Nanobody design against ribonuclease P protein component

Target, the ribonuclease P protein component from Prevotellaceae (possibly one domain of it): MFPLRVVYLLTDQPDGDLQHVVPVKMMVSVSKRHFKRAVKRNRVKRQVREAYRQNKEIVVSSMADSPNRQLLLGFIWMSDELHDTDTVERSMQVLLKRVADKL

Starting nanobody (VHH), numbered sequentially along the chain: QVQLAESGGGLVQPGGSLRLSCSASGGDFIWYEFGWYRQAPGKQRELVASIFGFGNVYTNYADSVKGRFTISRDNVEKRVYLEMNNLKPEDTAVYYCNAEKNDDEYWGQGTQVTVSS

Folding the sequences together gives this model.
Amino acid sequence: MFPLRVVYLLTDQPDGDLQHVVPVKMMVSVSKRHFKRAVKRNRVKRQVREAYRQNKEIVVSSMADSPNRQLLLGFIWMSDELHDTDTVERSMQVLLKRVADKL
Amino acid sequence: QVQLAESGGGLVQPGGSLRLSCSASGGDFIWYEFGWYRQAPGKQRELVASIFGFGNVYTNYADSVKGRFTISRDNVEKRVYLEMNNLKPEDTAVYYCNAEKNDDEYWGQGTQVTVSS
């Protein structure tokens, strides 16, 4: 969902750390192709991370039935432009629902 | 921390093909975005292709190489590849492997690709 794309992998939890279970790990990729200045890339990264934080329960709740599994998420910025927070949040919600449906 | 080593460069005729390989040693290979960049004499280094992902992957290409070059990654062998087809003299450059995670950035030493009759 423009301006974001998601890649994901469902994998086993790291050995030996069941007491510190992290069901979902995520990363944001903002290419220098889109923004040469680090200030803009970091602003986008913060915006995407905040959208994830506000919506992460969509996928975290789906992981409750898989305590030995870990979901890895990569969000990819696809635009040469900045976008407002509502647009980014709507894209995040769509992508997280799509991922959750495939769990 | 990642160390990168490129191979596969060389001299090739126009219309020919080469496959570049980049071996990555260290850390969290799956979390890195990898790219191939190139620099011709007297020009700035430019992105050729990039790849990110660990199930499905997302790739980007410079307009000048779309349809001719293919980037791929092997998460088991910790390698990144650039398959270059229908090579042109303007593709002549030193090609560099790049890895990026959370604004940390690592470069290989480069491999020369020369496309000439």
């Amino acid at each position: 969902m423009f301006p974001l794309r998601v890649v994901y992998l469902l994998t086993d939890q790291p050995d030996g750390d069941l007491q510190h279970v992290v069901p979902v790990k995520m990363m944001v990729s903002v290419s220098k192709r889109h923004f040469k200045r680090a200030v803009k890339r970091n602003r986008v990264k913060r915006q995407v991370r905040e959208a994830y934080r506000q919506n992460k329960e969509i996928v975290v709740s789906s992981m409750a039935d898989s305590p030995n599994r870990q979901l890895l998420l990569g969000f990819i910025w696809m635009s040469d432009e900045l976008h407002d927070t509502d647009t980014v949040e709507r894209s995040m919600q769509v992508l997280l629902k799509r991922v959750a449906d495939k769990l | 921390q990642v160390q990168l080593a490129e191979s596969g460069g060389g001299l090739v005729q126009p219309g020919g093909s080469l496959r570049l390989s980049c071996s990555a040693s260290g850390g969290d290979f799956i979390w890195y975005e990898f790219g191939w960049y190139r620099q011709a004499p007297g020009k700035q280094r430019e992105l050729v292709a990039s790849i990110f992902g660990f199930g499905n992957v997302y790739t980007n290409y410079a307009d000048s190489v779309k349809g001719r070059f293919t980037i791929s990654r092997d998460n088991v062998e910790k390698r990144v590849y650039l398959e270059m087809n229908n090579l042109k003299p303007e593709d002549t450059a030193v090609y560099y492997c790049n890895a990026e995670k959370n604004d940390d950035e690592y470069w290989g030493q480069g491999t020369q690709v020369t496309v000439s009759s």

All structures and outcomes here are computed predictions, not measurements of affinity.

1. The first mutant carried S50D in CDR2, where the serine had no stable contact with the target. Following this replacement, the binder was predicted to bind more strongly, and the mutant succeeded the starting design as the reference, the best design so far. D50 hydrogen-bonded to target S31, and binder F54 also reached target G74. A carboxylate probably suited this loop, where the target's S31 is followed by the basic K32 and R33.

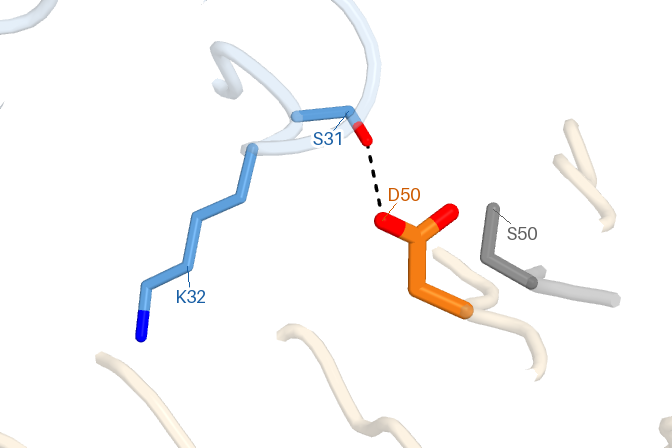
S50D beside target S31 and K32, with the old side chain gray, the new one orange and target residues blue. In every panel, a dashed line is a polar contact in that particular model; the text counts only contacts that most of the models share.

2. F52V/F54L shrank two CDR2 aromatics. F52 had rested on target M27, S29, G74 and I76, and F54 on target V7, Y8, L9 and L72 to G74. Relative to the reference, the pair seemed to disfavor complex formation and was dropped. V52 had no lasting contact, L54 traded target V7 and Y8 for M27, and binder D50 lost its hydrogen bond. The smaller side chains probably covered the target's largely hydrophobic strands less well.

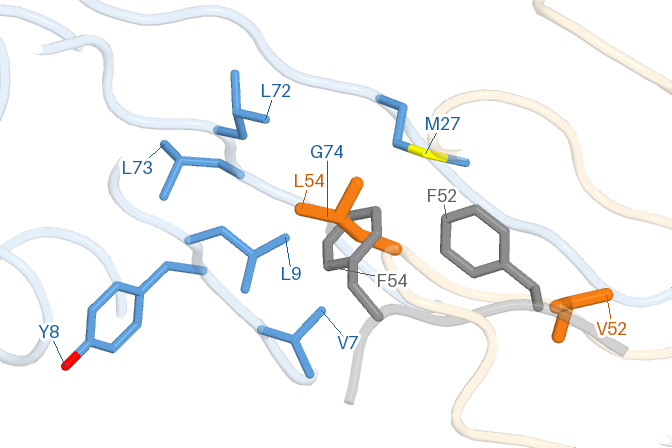
F52V/F54L, with the old binder laid onto the new pose, near target V7, Y8, L9, M27 and L72 to G74.

3. G53F put a ring into CDR2 where glycine had only grazed target V7. The mutant was likely a poorer binder than the reference and was set aside. F53 lay against target M27, V28, S29 and G74, but binder Y37, L47 and D50 lost their contacts with the target's S31 to R33 loop. In this setting, fitting the ring may have cost more at the loop than it gained on the strands.

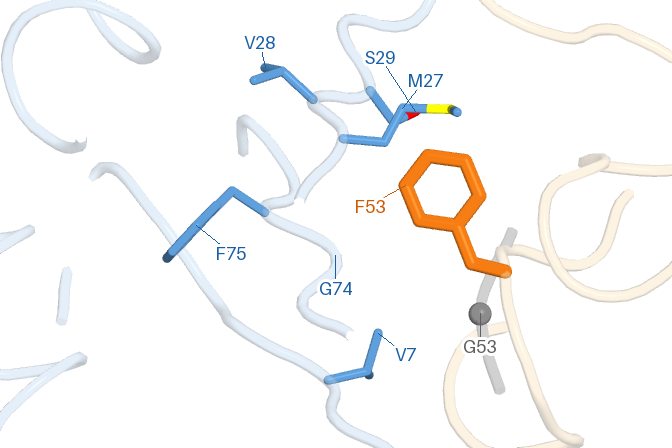
G53F with target V7, M27, V28, S29, G74 and F75.

4. E100S/D103S removed two CDR3 acids, each of which had formed a salt bridge with target K45. Per the model, recognition of the target probably stayed about the same, and the reference was retained. S100 only brushed target M27, and S103 had no regular partner. The salt bridges apparently contributed little net benefit, as is common for charge pairs exposed to water.

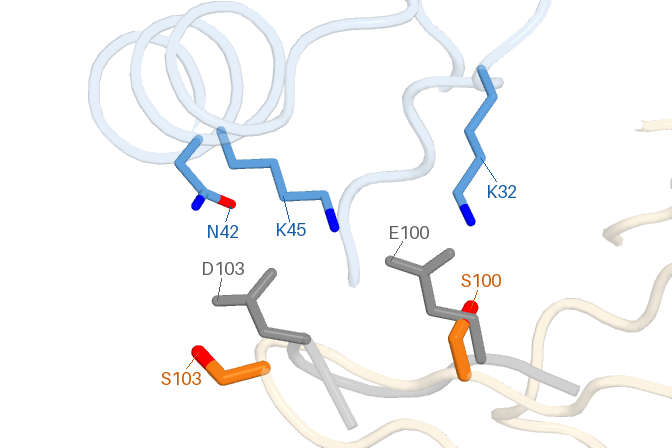
E100S/D103S with target K32, N42 and K45.

5. F54L was next tested alone, replacing the ring that spanned target V7 to L9 and L72 to G74. Recognition was predicted to deteriorate with this replacement, so F54 stayed. Leucine held on to target V7, Y8, L72 and L73 but lost L9 and G74, while binder N102 gained a backbone hydrogen bond with target K45. Hydrophobicity alone seemed insufficient at position 54, where a broad, flat ring could cover more of both strands.

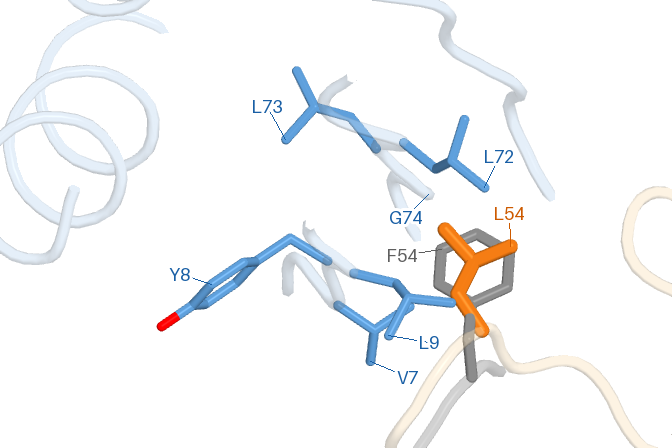
F54L with target V7, Y8, L9, L72, L73 and G74.

6. E33V/D103N replaced an acid in CDR1 that had hydrogen-bonded to target S29 and one in CDR3 that had paired with target K45. In the prediction, the pair probably improved binding, and the mutant became the reference. V33 only skimmed target M27 and S29, N103 sat loosely by target N42 and K45, and binder N102 gained a backbone hydrogen bond with K45. Avoiding a partly buried charge near target M27 may have helped, but the gain could not be assigned to either replacement.

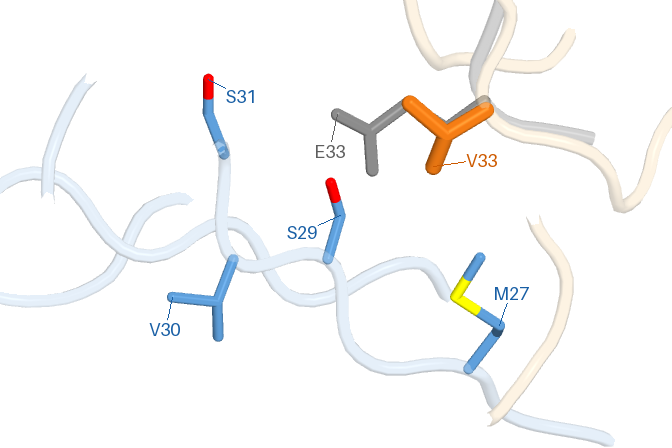
E33V with target M27, S29, V30 and S31.

7. F52Y added a hydroxyl to the CDR2 ring that touched target V7, M27, S29, G74 and I76. Following this replacement, the binder was predicted to bind far more weakly, and the reference stood. Y52 kept those contacts except M27, which binder K101 now touched. Binder Y37 lost a hydrogen bond to target K32, and F54 lost target G74. With glycine at position 53, the hydroxyl may have been hard to accommodate, although these modest shifts did not explain so large a drop.

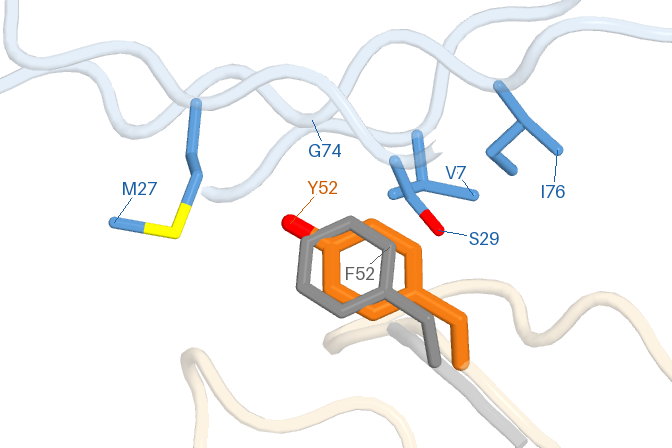
F52Y with target V7, M27, S29, G74 and I76.

8. F52Y/G53F combined two earlier replacements, at the ring covering the target's strands and at the neighboring glycine by target V7. Relative to the reference, the combination seemed to favor complex formation, and it was carried forward as the new reference. F53 took over the patch of target V7, M27, S29, G74 and I76, while Y52 kept only S29 and I76. Binder D50 formed a salt bridge with target R33, and binder V57 reached target V7, although Y37 and L47 lost their contacts with the target's loop. Each replacement had fared worse alone, so the two probably depended on each other, with F53 filling the hydrophobic patch and Y52 moving to its edge.

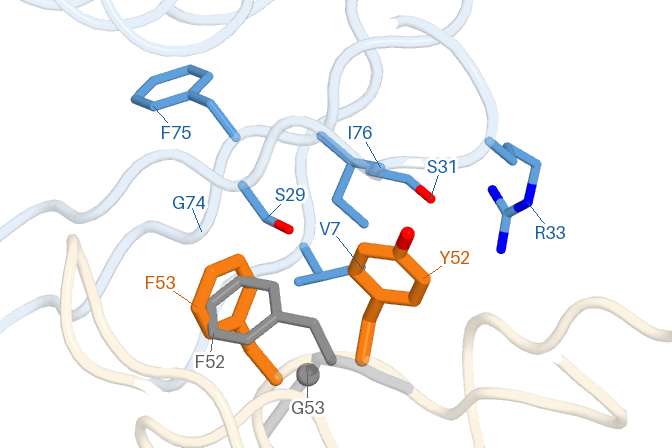
F52Y/G53F with target V7, S29, S31, R33, G74, F75 and I76.

9. V33T/E105D changed a CDR1 valine in light contact with target S29 and shortened a CDR3 acid paired with target K32. The result was likely a poorer binder than the reference and was not kept. T33 hydrogen-bonded to target S29, D105 preserved the salt bridge, and binder D50 gained a hydrogen bond to target S31. These contacts did not account for the decline, and neither replacement was tested alone.

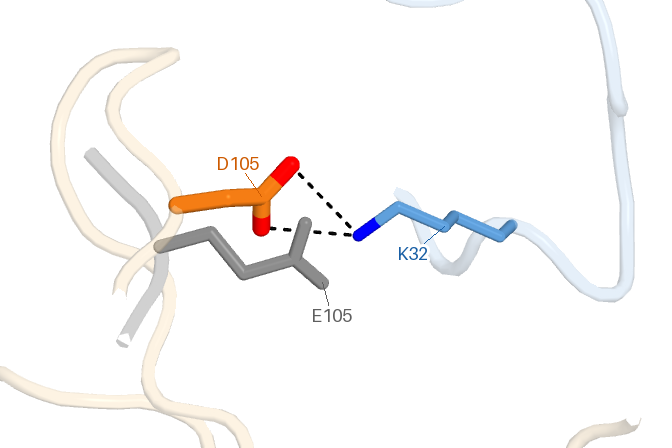
E105D with target K32.

10. Y52D put a small acid in place of the ring lying on target S29 and I76. Per the model, this probably impaired recognition severely, so Y52 was retained. D52 hydrogen-bonded to target S29 and still touched I76, while binder V57 lost target V7. A charge beside the nonpolar I76 was presumably costly, and the hydrogen bond did not appear to make up for the missing ring.

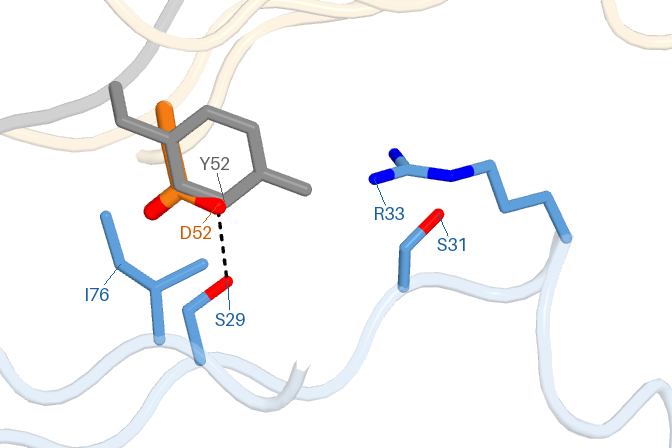
Y52D with target S29, S31, R33 and I76.

11. K101E/N102K altered CDR3, where K101 had leaned on target M27 and N102 had made a backbone hydrogen bond with target K45 and another hydrogen bond to R49. With both replacements, recognition was expected to deteriorate, and the mutant was discarded. Both new residues touched target M27 and the backbone bond survived, but the bond to R49 was gone. That loss, or a lysine facing a basic helix, may have been responsible, though the effect of K101E could not be separated out.

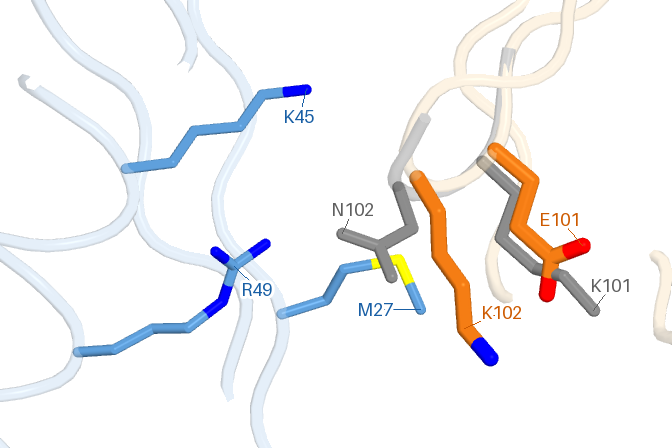
K101E/N102K with target M27, K45 and R49.

12. F53R/Y58Q replaced two CDR2 aromatics. F53 had covered target V7, M27, S29, G74 and I76, and Y58 had lain on target R5, I76 and M78. The pair probably impaired modelled binding a great deal, and the reference stayed. The complex was too uncertain for new contacts to be read. Exchanging both rings for polar side chains, one of them positive against a basic target, plausibly removed much of the hydrophobic interface.

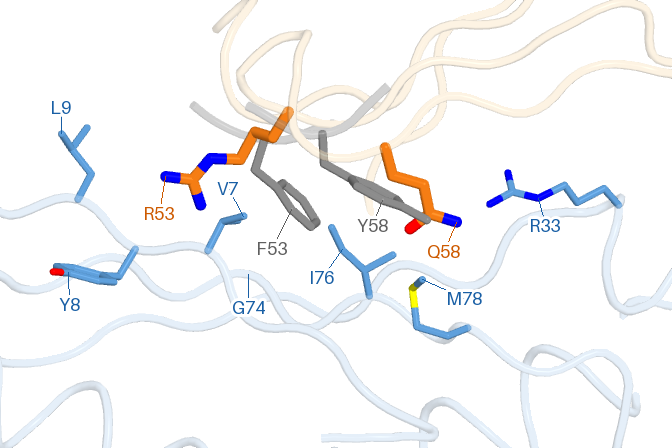
F53R/Y58Q with target V7, Y8, L9, R33, G74, I76 and M78.

13. V57S made a CDR2 residue that rested on target V7 smaller and polar. Following this replacement, the binder was predicted to bind about as strongly as before, and the reference kept V57. S57 made only glancing contact with target R5 and V7. The valine's contact was probably peripheral, since binder F53 and F54 also covered target V7.

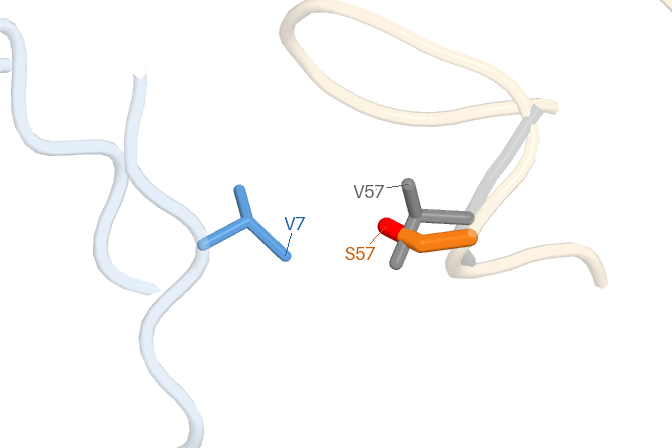
V57S with target V7.

14. Y52H/Y58P replaced the two CDR2 tyrosines, the first on target S29 and I76 and the second on target R5, I76 and M78. Relative to the reference, the pair seemed to disfavor complex formation strongly and was dropped. H52 touched only target I76, P58 made no sustained contact, and binder F54 lost target G74. Reduced cover around I76 was a likely cause, and proline may also have distorted the binder's backbone.

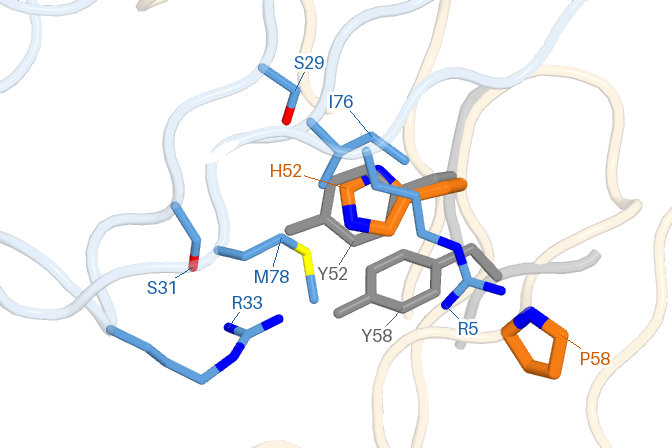
Y52H/Y58P with target R5, S29, S31, R33, I76 and M78.

15. D50P removed the CDR2 carboxylate that formed a salt bridge with target R33. The mutant was likely a far poorer binder than the reference, so D50 stayed. P50 found no stable partner, and binder Y52 slipped off target S29. Together with the first mutant, this suggested that an acid helped here, though proline could also have disrupted the binder strand leading into the loop.

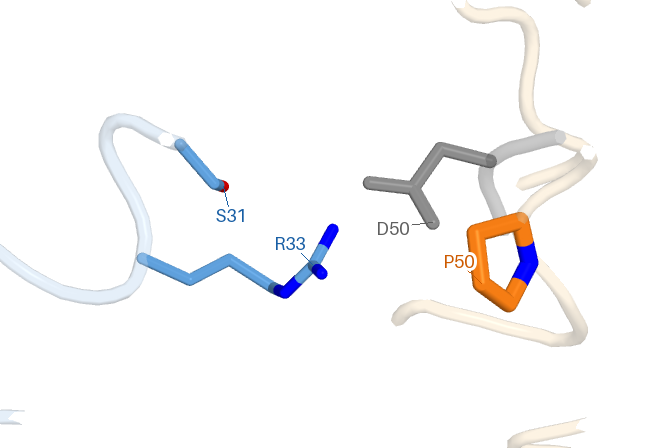
D50P with target S31 and R33.

16. W31M/K101F replaced the CDR1 tryptophan lying across target K25, M26, M27 and L72, and the CDR3 lysine on target M27. Per the model, the pair probably impaired recognition, and it was not carried forward. M31 kept the tryptophan's contacts except M26, F101 still touched target M27, and binder V57 lost target V7. Methionine may have covered the patch less fully than the indole did, but K101F could also have contributed.

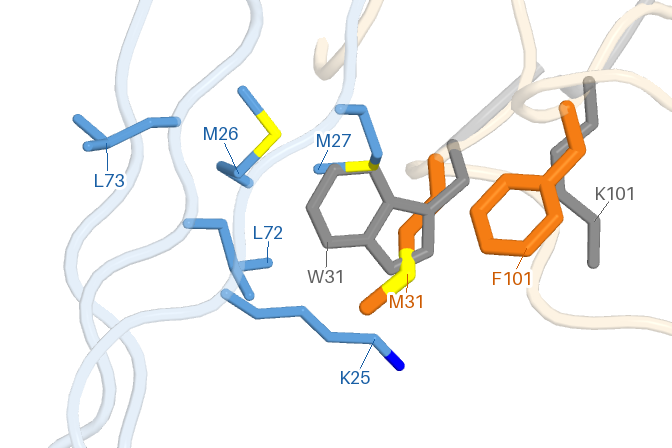
W31M/K101F with target K25, M26, M27, L72 and L73.

17. W31G removed the side chain from that same patch of target K25 to M27 and L72. Recognition was predicted to deteriorate with this replacement, and W31 was kept. G31 scarcely reached target M27, which binder K101 lost and binder F54 picked up. The tryptophan thus appeared to supply useful nonpolar surface, although removing it cost less than the substitutions for D50 or Y52 had.

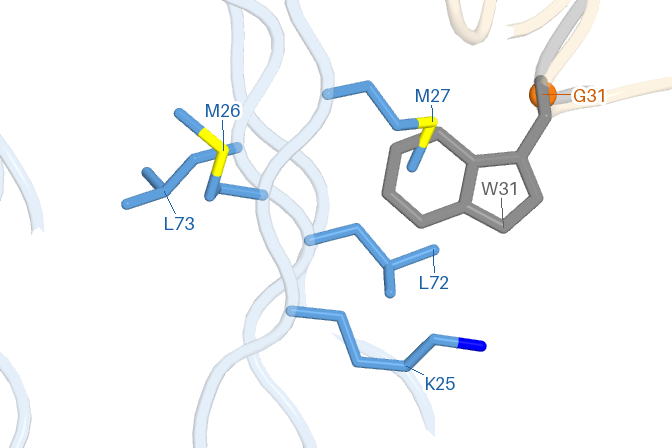
W31G with target K25, M26, M27, L72 and L73.

18. F53L put an aliphatic side chain in place of the CDR2 ring on target V7, M27, S29, G74 and I76. It probably impaired predicted binding by a wide margin, and the reference was unchanged. L53 touched only target M27, and binder N102 lost its backbone hydrogen bond with target K45. With tyrosine at position 52, leucine seemed unable to fill the patch that the phenyl ring had occupied.

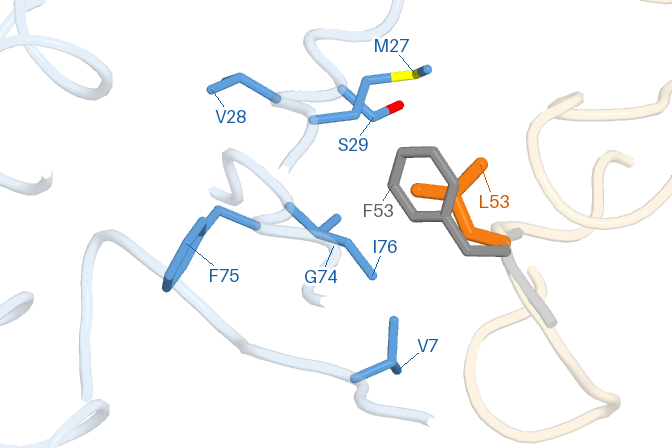
F53L with target V7, M27, V28, S29, G74, F75 and I76.

The best design overall was mutant 8, which carried E33V/S50D/F52Y/G53F/D103N. It was predicted to be a far better binder than the starting design, with a confidently modelled interface.

Final sequence: QVQLAESGGGLVQPGGSLRLSCSASGGDFIWYVFGWYRQAPGKQRELVADIYFFGNVYTNYADSVKGRFTISRDNVEKRVYLEMNNLKPEDTAVYYCNAEKNNDEYWGQGTQVTVSS

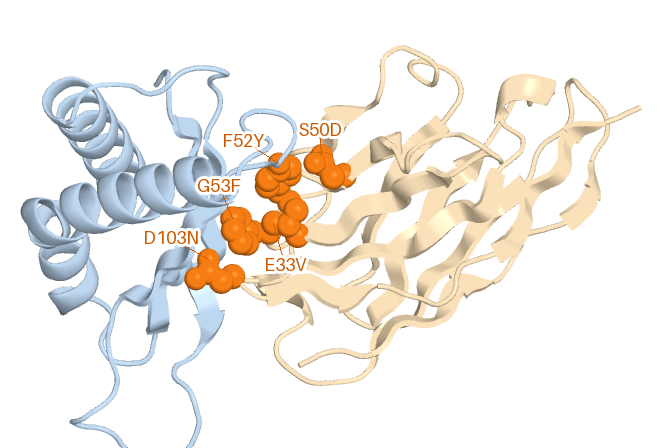
The final complex, with the target pale blue, the binder pale orange and side chains that differ from the start shown as orange spheres.

Overall, the predictions favored a cluster of aromatic side chains on the target's strands. Binder F53 covered target V7, M27, S29, G74 and I76, and F54 covered target V7 to L9 and L72 to G74, with leucine a poorer substitute at both positions. Y52 on target S29 and I76 was favored only together with F53. W31 extended the cluster over target K25 to M27 and L72. Y58 extended it toward target R5 and M78, although it was only ever replaced alongside another residue.

Around that cluster, the predictions favored aspartate at binder position 50, facing the target's S31 to R33 loop. The final design also paired E105 with target K32 and set the neutral N102 and N103 against the target's K45 and R49 helix, without isolating their contributions. Valine at position 33 was favored in combination with N103, while the acids facing target K45 and the valine at position 57 appeared dispensable. The changes to avoid were shrinking the central rings, placing charges on the hydrophobic patch and introducing proline into CDR2. An added hydrogen bond or salt bridge was not in itself a reliable sign of better predicted binding.